# Side-chain swaps in a minibinder against TusD

The target is the sulfurtransferase TusD from Bowmanella.

Target sequence: MATFSILVTSAPFDTQGSNSALKFIQAALALGHSVKGVFFYQAGVNNASAWLTPPADELNLSVAWRALKAQGVELHVCSTAAARRGLLSEQDSQEQGYSGHNIQPPMTASGLGQFMEMLDVDRVVQF

Starting minibinder: QSIEAVQRGRDRPPDGTGFAVMPPKSEAVRQLMLEVVRAAIEADGDDPAARDLRALYDVVERQHV

Folding the sequences together gives this model.
């Protein structure tokens, strides 16, 4: 058994990065490996939005990512990279005076310290 | 260490997808990852995501312990 952590920096929808990451994660879990978590960074933070609303005949990446939590995969989004790109937790939204928030459980707005903890694995893979 | 340090420790596929893989700690870990990537490719055949996964397979195959 190996342990993995996943770094996602690819924007959703514009590349295959999110789809490739989901396939990798599902294959690792099916083979009995452990995936500690996914950390969304840079353009990848847009994957974490609860408001992703693709056409009905396309995969909803928000649904796909969130389903991983039930399989024991942590879901973290860099709070600074997210805020810069218009993604806010409930707390950050309230502090800024906005009336809604698009980082919602099971996604966690996290910082560099959480990412550093995720490096304590056998392999880190970036998509 | 930083996110940038992790990004520095990898080869990138030629199609610009931005793959990065930390070097394996052992040959056993490298082989386990090849097994995972192969399983991911085989699950969906002609899916466009399989192209990226085949590129990842080639990167991992070339890595040294």
């Amino acid at each position: 058994m190996a342990t993995f952590s996943i770094l996602v920096t690819s924007a959703p929808f514009d590349t295959q990065g999110s789809n490739s990451a989901l396939k990798f994660i599902q294959a690792a879990l099916a083979l009995g490996h452990s995936v500690k978590g996914v950390f969304f960074y840079q353009a990848g933070v847009n994957n974490a939005s609860a408001w992703l609303t693709p056409p009905a005949d396309e995969l909803n990446l928000s649904v796909a990512w969130r389903a991983l939590k039930a399989q024991g995969v942590e879901l973290h989004v860099c709070s600074t990279a997210a805020a810069r790109r218009g993604l806010l937790s409930e707390q950050d939204s309230q502090e800024q005076g906005y009336s809604g928030h698009n980082i919602q459980p099971p996604m966690t707005a996290s910082g560099l310290g959480q990412f550093m903890e995720m490096l304590d694995v056998d392999r880190v893979v970036q998509f | 260490q930083s996110i940038e340090a992790v990004q520095r420790g990898r080869d990138r596929p030629p199609d610009g997808t931005g793959f990065a893989v930390m070097p394996p700690k052992s040959e056993a870990v490298r082989q386990l990852m090849l097994e995972v990537v192969r399983a991911a490719i085989e699950a969906d055949g002609d899916d466009p995501a399989a192209r990226d996964l085949r590129a990842l397979y080639d990167v991992v195959e070339r890595q040294h312990v």

All structures and binding changes described here are computational predictions, not lab measurements.

## Design 1: D44A

D44A is predicted to be very helpful. In the binder's second helix, Asp44 forms a salt bridge with target Lys23. Alanine gives up that charge pairing but still touches the lysine. Meanwhile, binder Asp47 gains a hydrogen bond to target Asn19, and binder Ala40 loses contact with Lys23.

Asp47 also pairs with Lys23 in the starting design, so Asp44 may be redundant, and alanine generally suits a helix better. This design becomes the parent, the best so far and the base for further swaps.

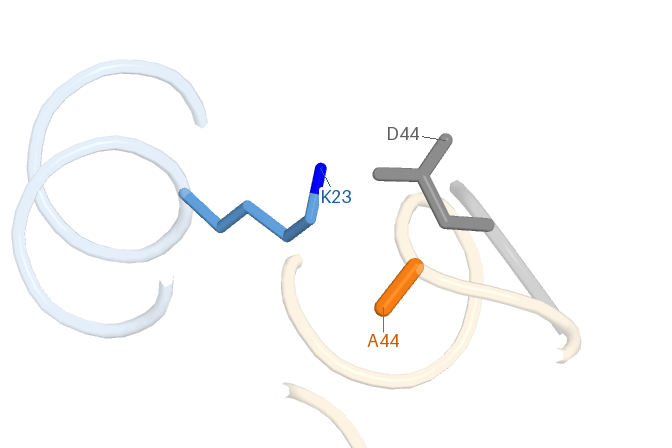
The D44A swap beside target Lys23, with the old side chain in gray, the new one in orange and the target in blue. In every panel, a dashed line is a polar contact in that particular model; the text counts only contacts that most of the models share.

## Design 2: M33G

The M33G swap is predicted to be harmful. Met33 reaches from the binder's second helix to target Phe4, Phe24, Arg123 and Val125, a largely hydrophobic patch that suits a long, flexible side chain. Glycine keeps no lasting contact there. It probably leaves a gap and may also loosen the helix, so the parent keeps methionine.

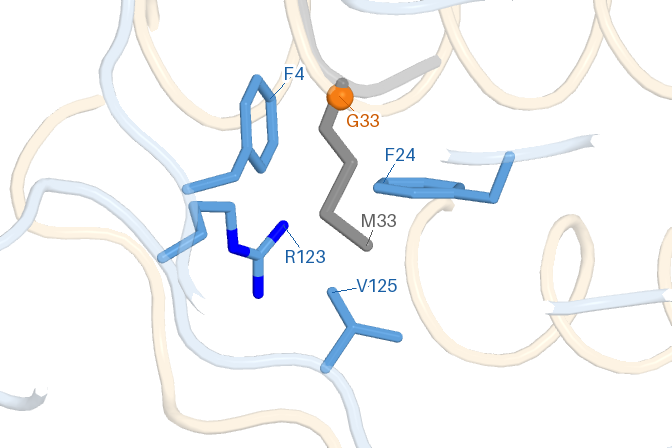
M33G with target Phe4, Phe24, Arg123 and Val125.

## Design 3: L53W

Prediction marks L53W as very harmful. In the parent, Leu53 on the third helix rests against target Ser20 and Lys23. With tryptophan, the binder cannot be placed reliably on the target, so there are no new contacts to interpret. The ring may simply be too large for the space. The swap is dropped.

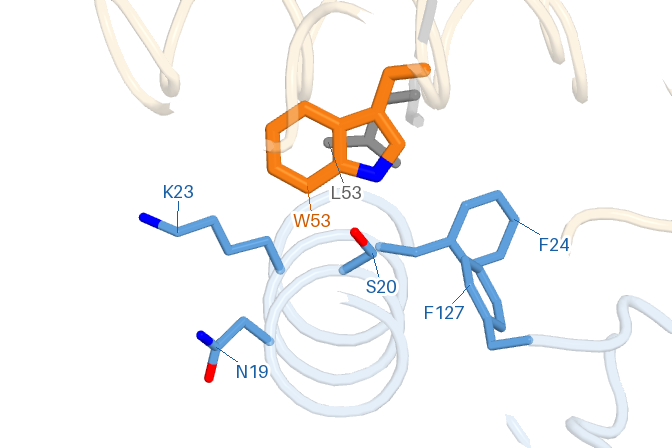
L53W among target Asn19, Ser20, Lys23, Phe24 and Phe127.

## Design 4: P24Q

P24Q is expected to be harmful, and the parent stands. This position lies in the binder loop leading into the second helix, where proline and glutamine both touch target Arg123. The contacts therefore do not explain the result. One possibility is that proline's restricted backbone helps hold the loop in its binding shape.

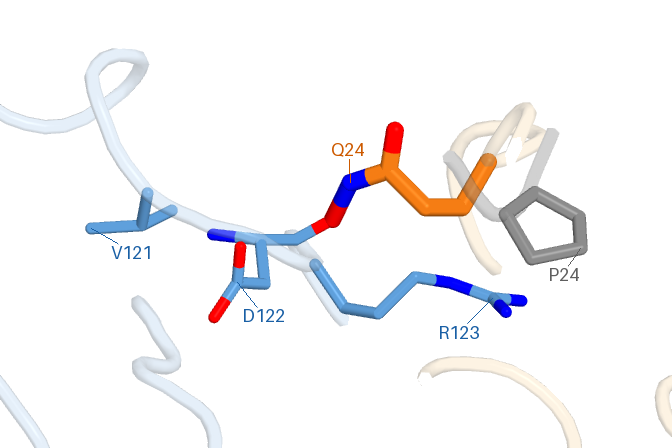
P24Q next to target Val121, Asp122 and Arg123.

## Design 5: L53V

L53V is predicted to do a great deal of harm. Valine still touches target Ser20 but no longer reaches target Lys23. Binder Ala49 also loses Lys23, and the hydrogen bond from binder Asp47 to target Asn19 disappears.

Valine is shorter than leucine and branches closer to the backbone, which may unsettle how the third helix sits. Being hydrophobic is apparently not enough here, and Leu53 stays.

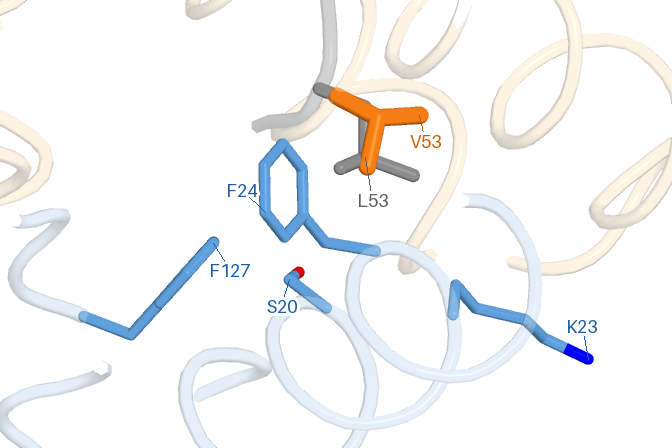
L53V with target Ser20, Lys23, Phe24 and Phe127.

## Design 6: A49S

A49S is predicted to be harmless, with no real gain. Ala49, early in the binder's third helix, touches target Asn19, Ser20 and Lys23. Serine loses Lys23 but adds a backbone hydrogen bond to target Gln16.

Other contacts shift in both directions: binder Ala40 regains Lys23, for example, while binder Asp47 loses its hydrogen bond to Asn19. These changes may offset each other. The parent is unchanged.

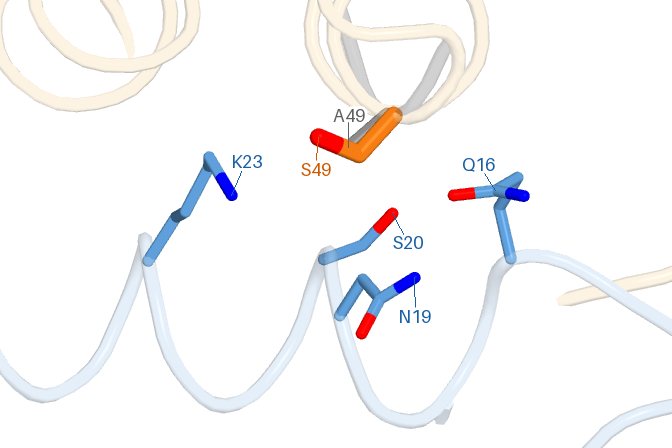
A49S near target Gln16, Asn19, Ser20 and Lys23.

## Design 7: M22S

The prediction for M22S is that it is helpful. Met22 sits in a binder loop running along a target strand, where it makes a backbone hydrogen bond to Arg123 and leans on Val124. Serine keeps both interactions and adds a hydrogen bond to the Val124 backbone. The backbone-to-backbone bond with Val124 seen in the starting design also returns, although binder Ala49 loses contact with target Lys23.

A small hydroxyl side chain plausibly suits the exposed polar groups of a strand edge. This design, carrying D44A and M22S, is the new parent.

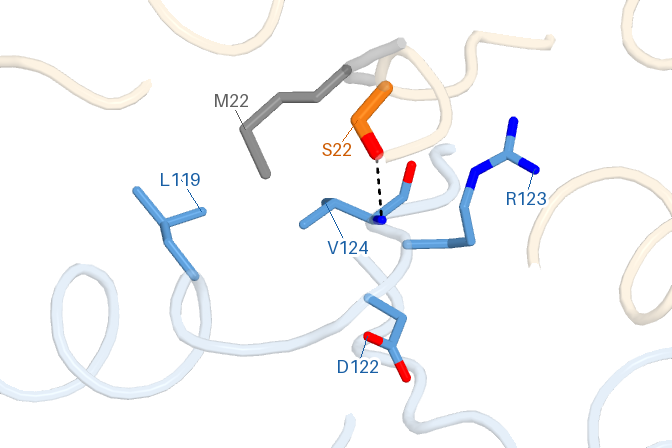
M22S alongside target Leu119, Asp122, Arg123 and Val124.

## Design 8: A20H

A20H comes out as neutral in the prediction. In the same binder loop, Ala20 touches target Gln126 and pairs with it backbone to backbone. Histidine preserves this and adds a further hydrogen bond to Gln126.

Among other shifts, binder Gln7 moves its hydrogen bond from target Gln42 to Gln126, and binder Val6 loses target Leu119. The added bonding brings no net benefit, so the swap is not kept.

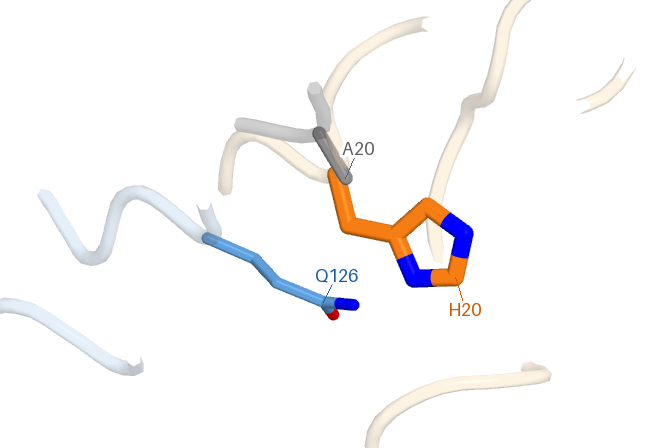
A20H beside target Gln126.

## Design 9: A20L

A20L is predicted to be harmless but no improvement. Leucine retains alanine's backbone pairing and contact with target Gln126, while binder Gln1, Glu4 and Gln7 lose some of their interactions. With alanine, histidine and leucine all faring alike, position 20 seems to contribute mainly through its backbone. The parent keeps alanine.

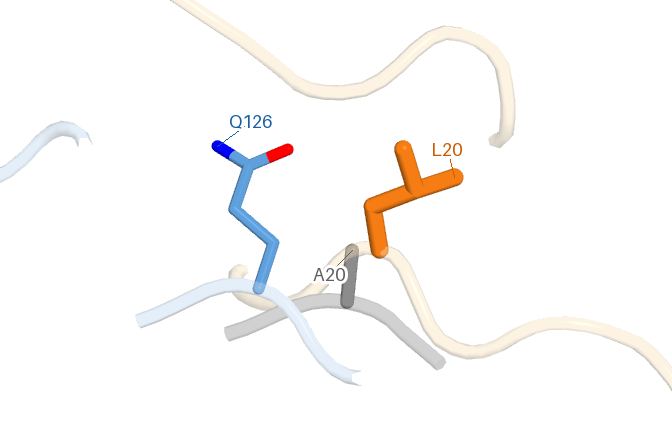
A20L beside target Gln126.

## Design 10: R10K

Predicted binding is essentially unchanged by R10K. Arg10, in the loop after the binder's first helix, lies against target Gln126 and hydrogen bonds to it. Lysine keeps the charge but finds no consistent partner, and binder Val6 loses target Phe115 and Leu119. The arginine's contacts therefore appear to be worth little on balance. The parent stays as it is.

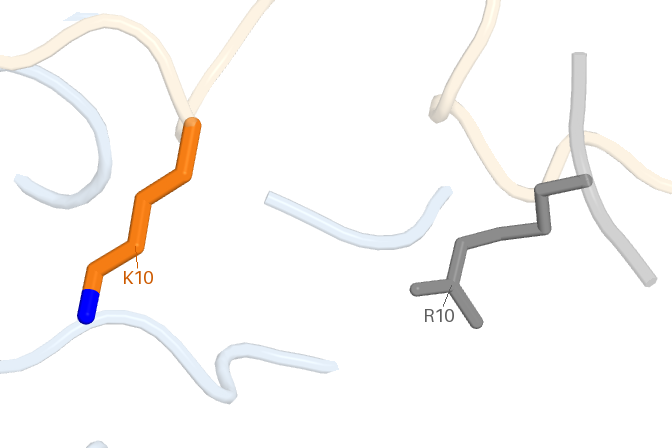
R10K, with the old binder laid onto the new pose and no target residue close enough to draw.

## Design 11: P23Q

P23Q is expected to be harmless, with nothing gained. Whether proline or glutamine, this binder loop residue only grazes target Asp122 and Arg123. Elsewhere, binder Gln7 trades its hydrogen bond with target Gln42 for one with Gln126. The swap is not carried forward, but the contrast with P24Q shows that neighboring prolines can differ in importance.

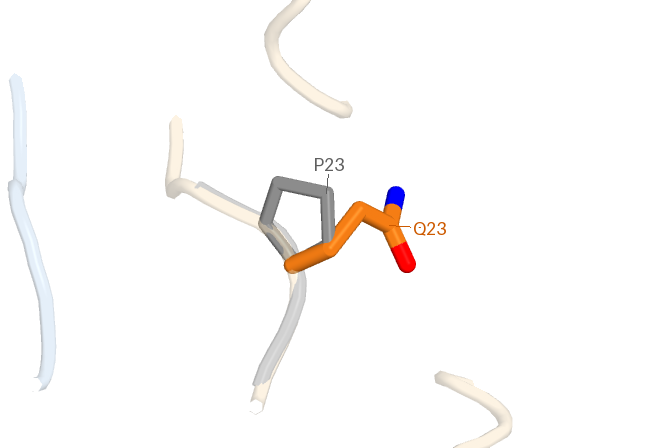
P23Q, with no target residue near enough to be shown.

## Design 12: Q63Y

Q63Y is predicted to be harmful. Near the binder's C-terminus, Gln63 hydrogen bonds to target Arg123, a natural pairing of an amide with a guanidinium group. Tyrosine makes no stable target contact. Binder Leu56 also loses target Phe24, while binder Ala49 regains target Lys23. The missing hydrogen bond is a likely cause of the decline, and Gln63 is retained.

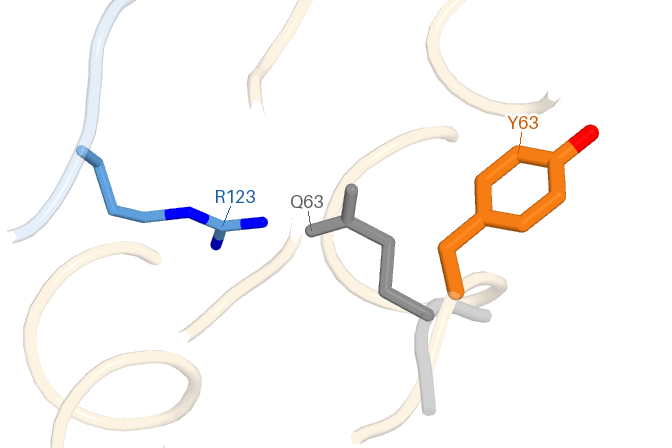
Q63Y near target Arg123.

## Design 13: P48I

For P48I, the computed effect is harmful. Pro48 begins the binder's third helix and touches target Gln16, as does isoleucine. The losses occur elsewhere, between binder Asp47 and target Lys23 and between binder Val36 and target His33. Proline often fits well at the start of a helix, so it may help set the local geometry. The parent keeps it.

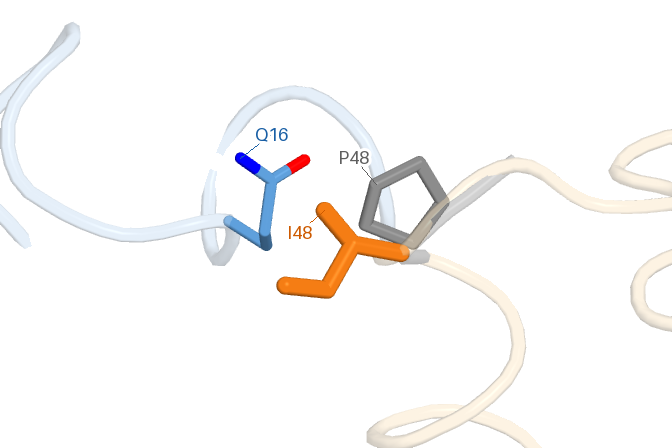
P48I next to target Gln16.

## Design 14: Q1M

Q1M makes no appreciable difference to predicted binding. The binder's N-terminal glutamine lies against target Met116, whereas methionine only brushes target Leu112. Chain ends are often mobile, which may be why a more hydrophobic side chain gains nothing beside these nonpolar residues. The swap is left out.

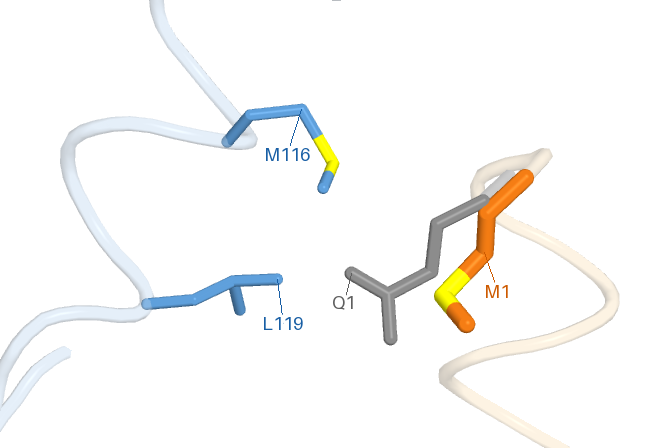
Q1M with target Met116 and Leu119.

## Design 15: L53E

L53E is predicted to be severely harmful. Leucine's fit against target Ser20 and Lys23 gives way to a complex with no dependable binding arrangement. Glutamate could in principle pair with the lysine, but nothing here supports that. Together with the tryptophan and valine results, this suggests that the site needs both leucine's shape and its nonpolar character. Leu53 remains.

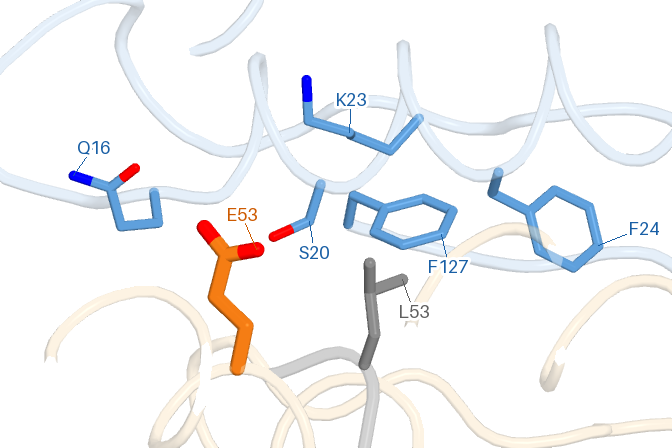
The L53E variant laid onto the earlier design's pose, with target Gln16, Ser20, Lys23, Phe24 and Phe127.

## Design 16: V6L

In the prediction, V6L is harmless but brings no advantage. Val6 on the binder's first helix contacts target Phe115 and Leu119, while leucine only skims target Leu7, Val124 and Gln126. Binder Gln1, Ile3 and Glu4 lose interactions too. That these losses cost so little hints at a loosely held first helix. The parent is unchanged.

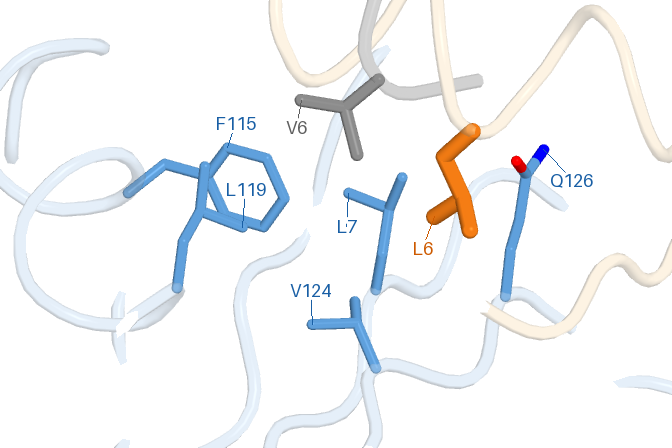
V6L among target Leu7, Phe115, Leu119, Val124 and Gln126.

## Design 17: E4Y

E4Y is predicted to be neutral. Glu4 on the binder's first helix touches target Tyr41 and hydrogen bonds to it, but the new tyrosine has no persistent contact. Binder Ile3 also loses target Phe39 and Tyr41, and binder Gln1 loses target Met116. Contacts at this end again look dispensable, and the parent keeps Glu4.

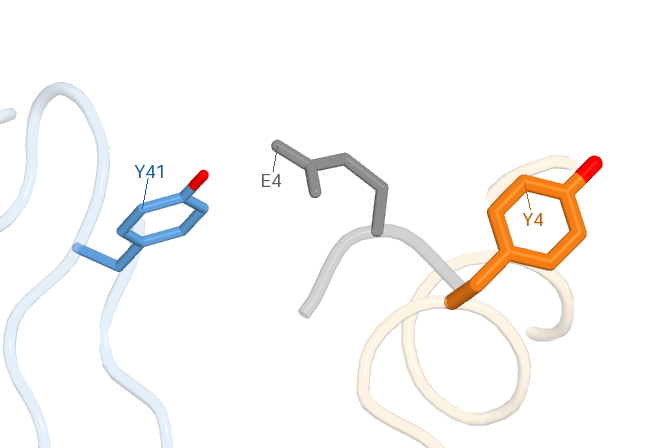
E4Y beside target Tyr41.

## Design 18: R10L

R10L is predicted to be helpful. Leucine stays against target Gln126 without arginine's hydrogen bond, and binder Arg12 now bonds to Gln126 instead. Binder Phe19 gains contact with target Gly17, while binder Lys25, Ala49 and Leu56 lose target Asp122, Asn19 and Phe24, respectively.

Since lysine here changes little, the benefit may come from replacing a long, charged side chain with a nonpolar one that lets the loop settle differently. This design becomes the parent.

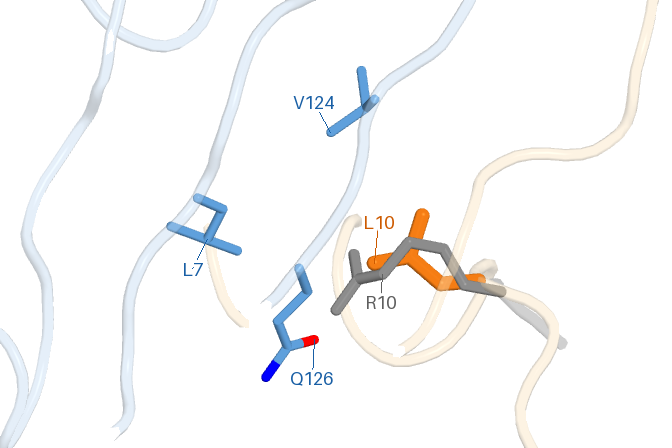
R10L with target Leu7, Val124 and Gln126.

## The best design and what the predictions favor

Design 18, which combines D44A, M22S and R10L, is the best overall. It is predicted to bind far better than the starting minibinder, and its interface is modelled with confidence.

Final sequence: QSIEAVQRGLDRPPDGTGFAVSPPKSEAVRQLMLEVVRAAIEAAGDDPAARDLRALYDVVERQHV

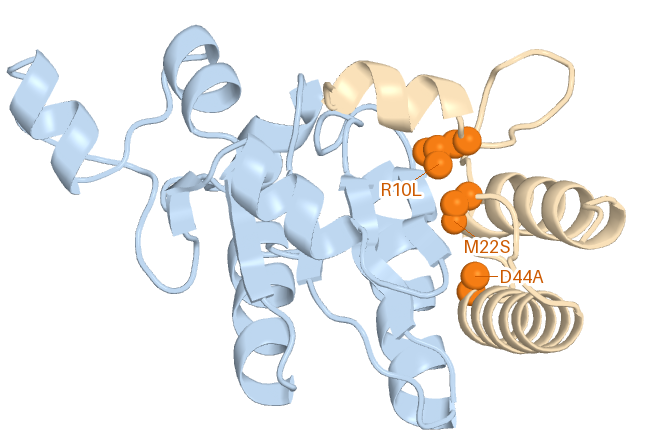
The final complex, with the target in pale blue, the binder in pale orange and the side chains that differ from the start as orange spheres.

The predictions favor nonpolar side chains on the binder's second helix, covering the patch around target Phe4, Phe24 and Val125. Binder Met33 matters here and should not be cut back to glycine. Leu32, Val36 and Val37 extend that binder face, though no swap tests them. Near target Ser20 and Lys23, the binder does best with leucine at 53, where tryptophan, valine and glutamate are all very costly. Alanine is preferred to aspartate at 44, despite the lost salt bridge.

Along the target strand from Arg123 to Gln126, the predictions favor backbone pairing through binder positions 20 and 22, with a small hydrogen-bonding serine at 22. Leucine at binder position 10 does better than either positively charged residue tried, and binder Gln63 supplies a polar partner for target Arg123. The binder's Pro24 and Pro48 are worth keeping, probably for the backbone shapes they impose.

Binder positions 1, 4, 6, 20, 23 and 49 tolerate the swaps tried without improving. The changes to avoid, going by these predictions, are those that disturb the fit of Leu53, strip Met33 of its side chain, or replace Pro24, Pro48 or Gln63.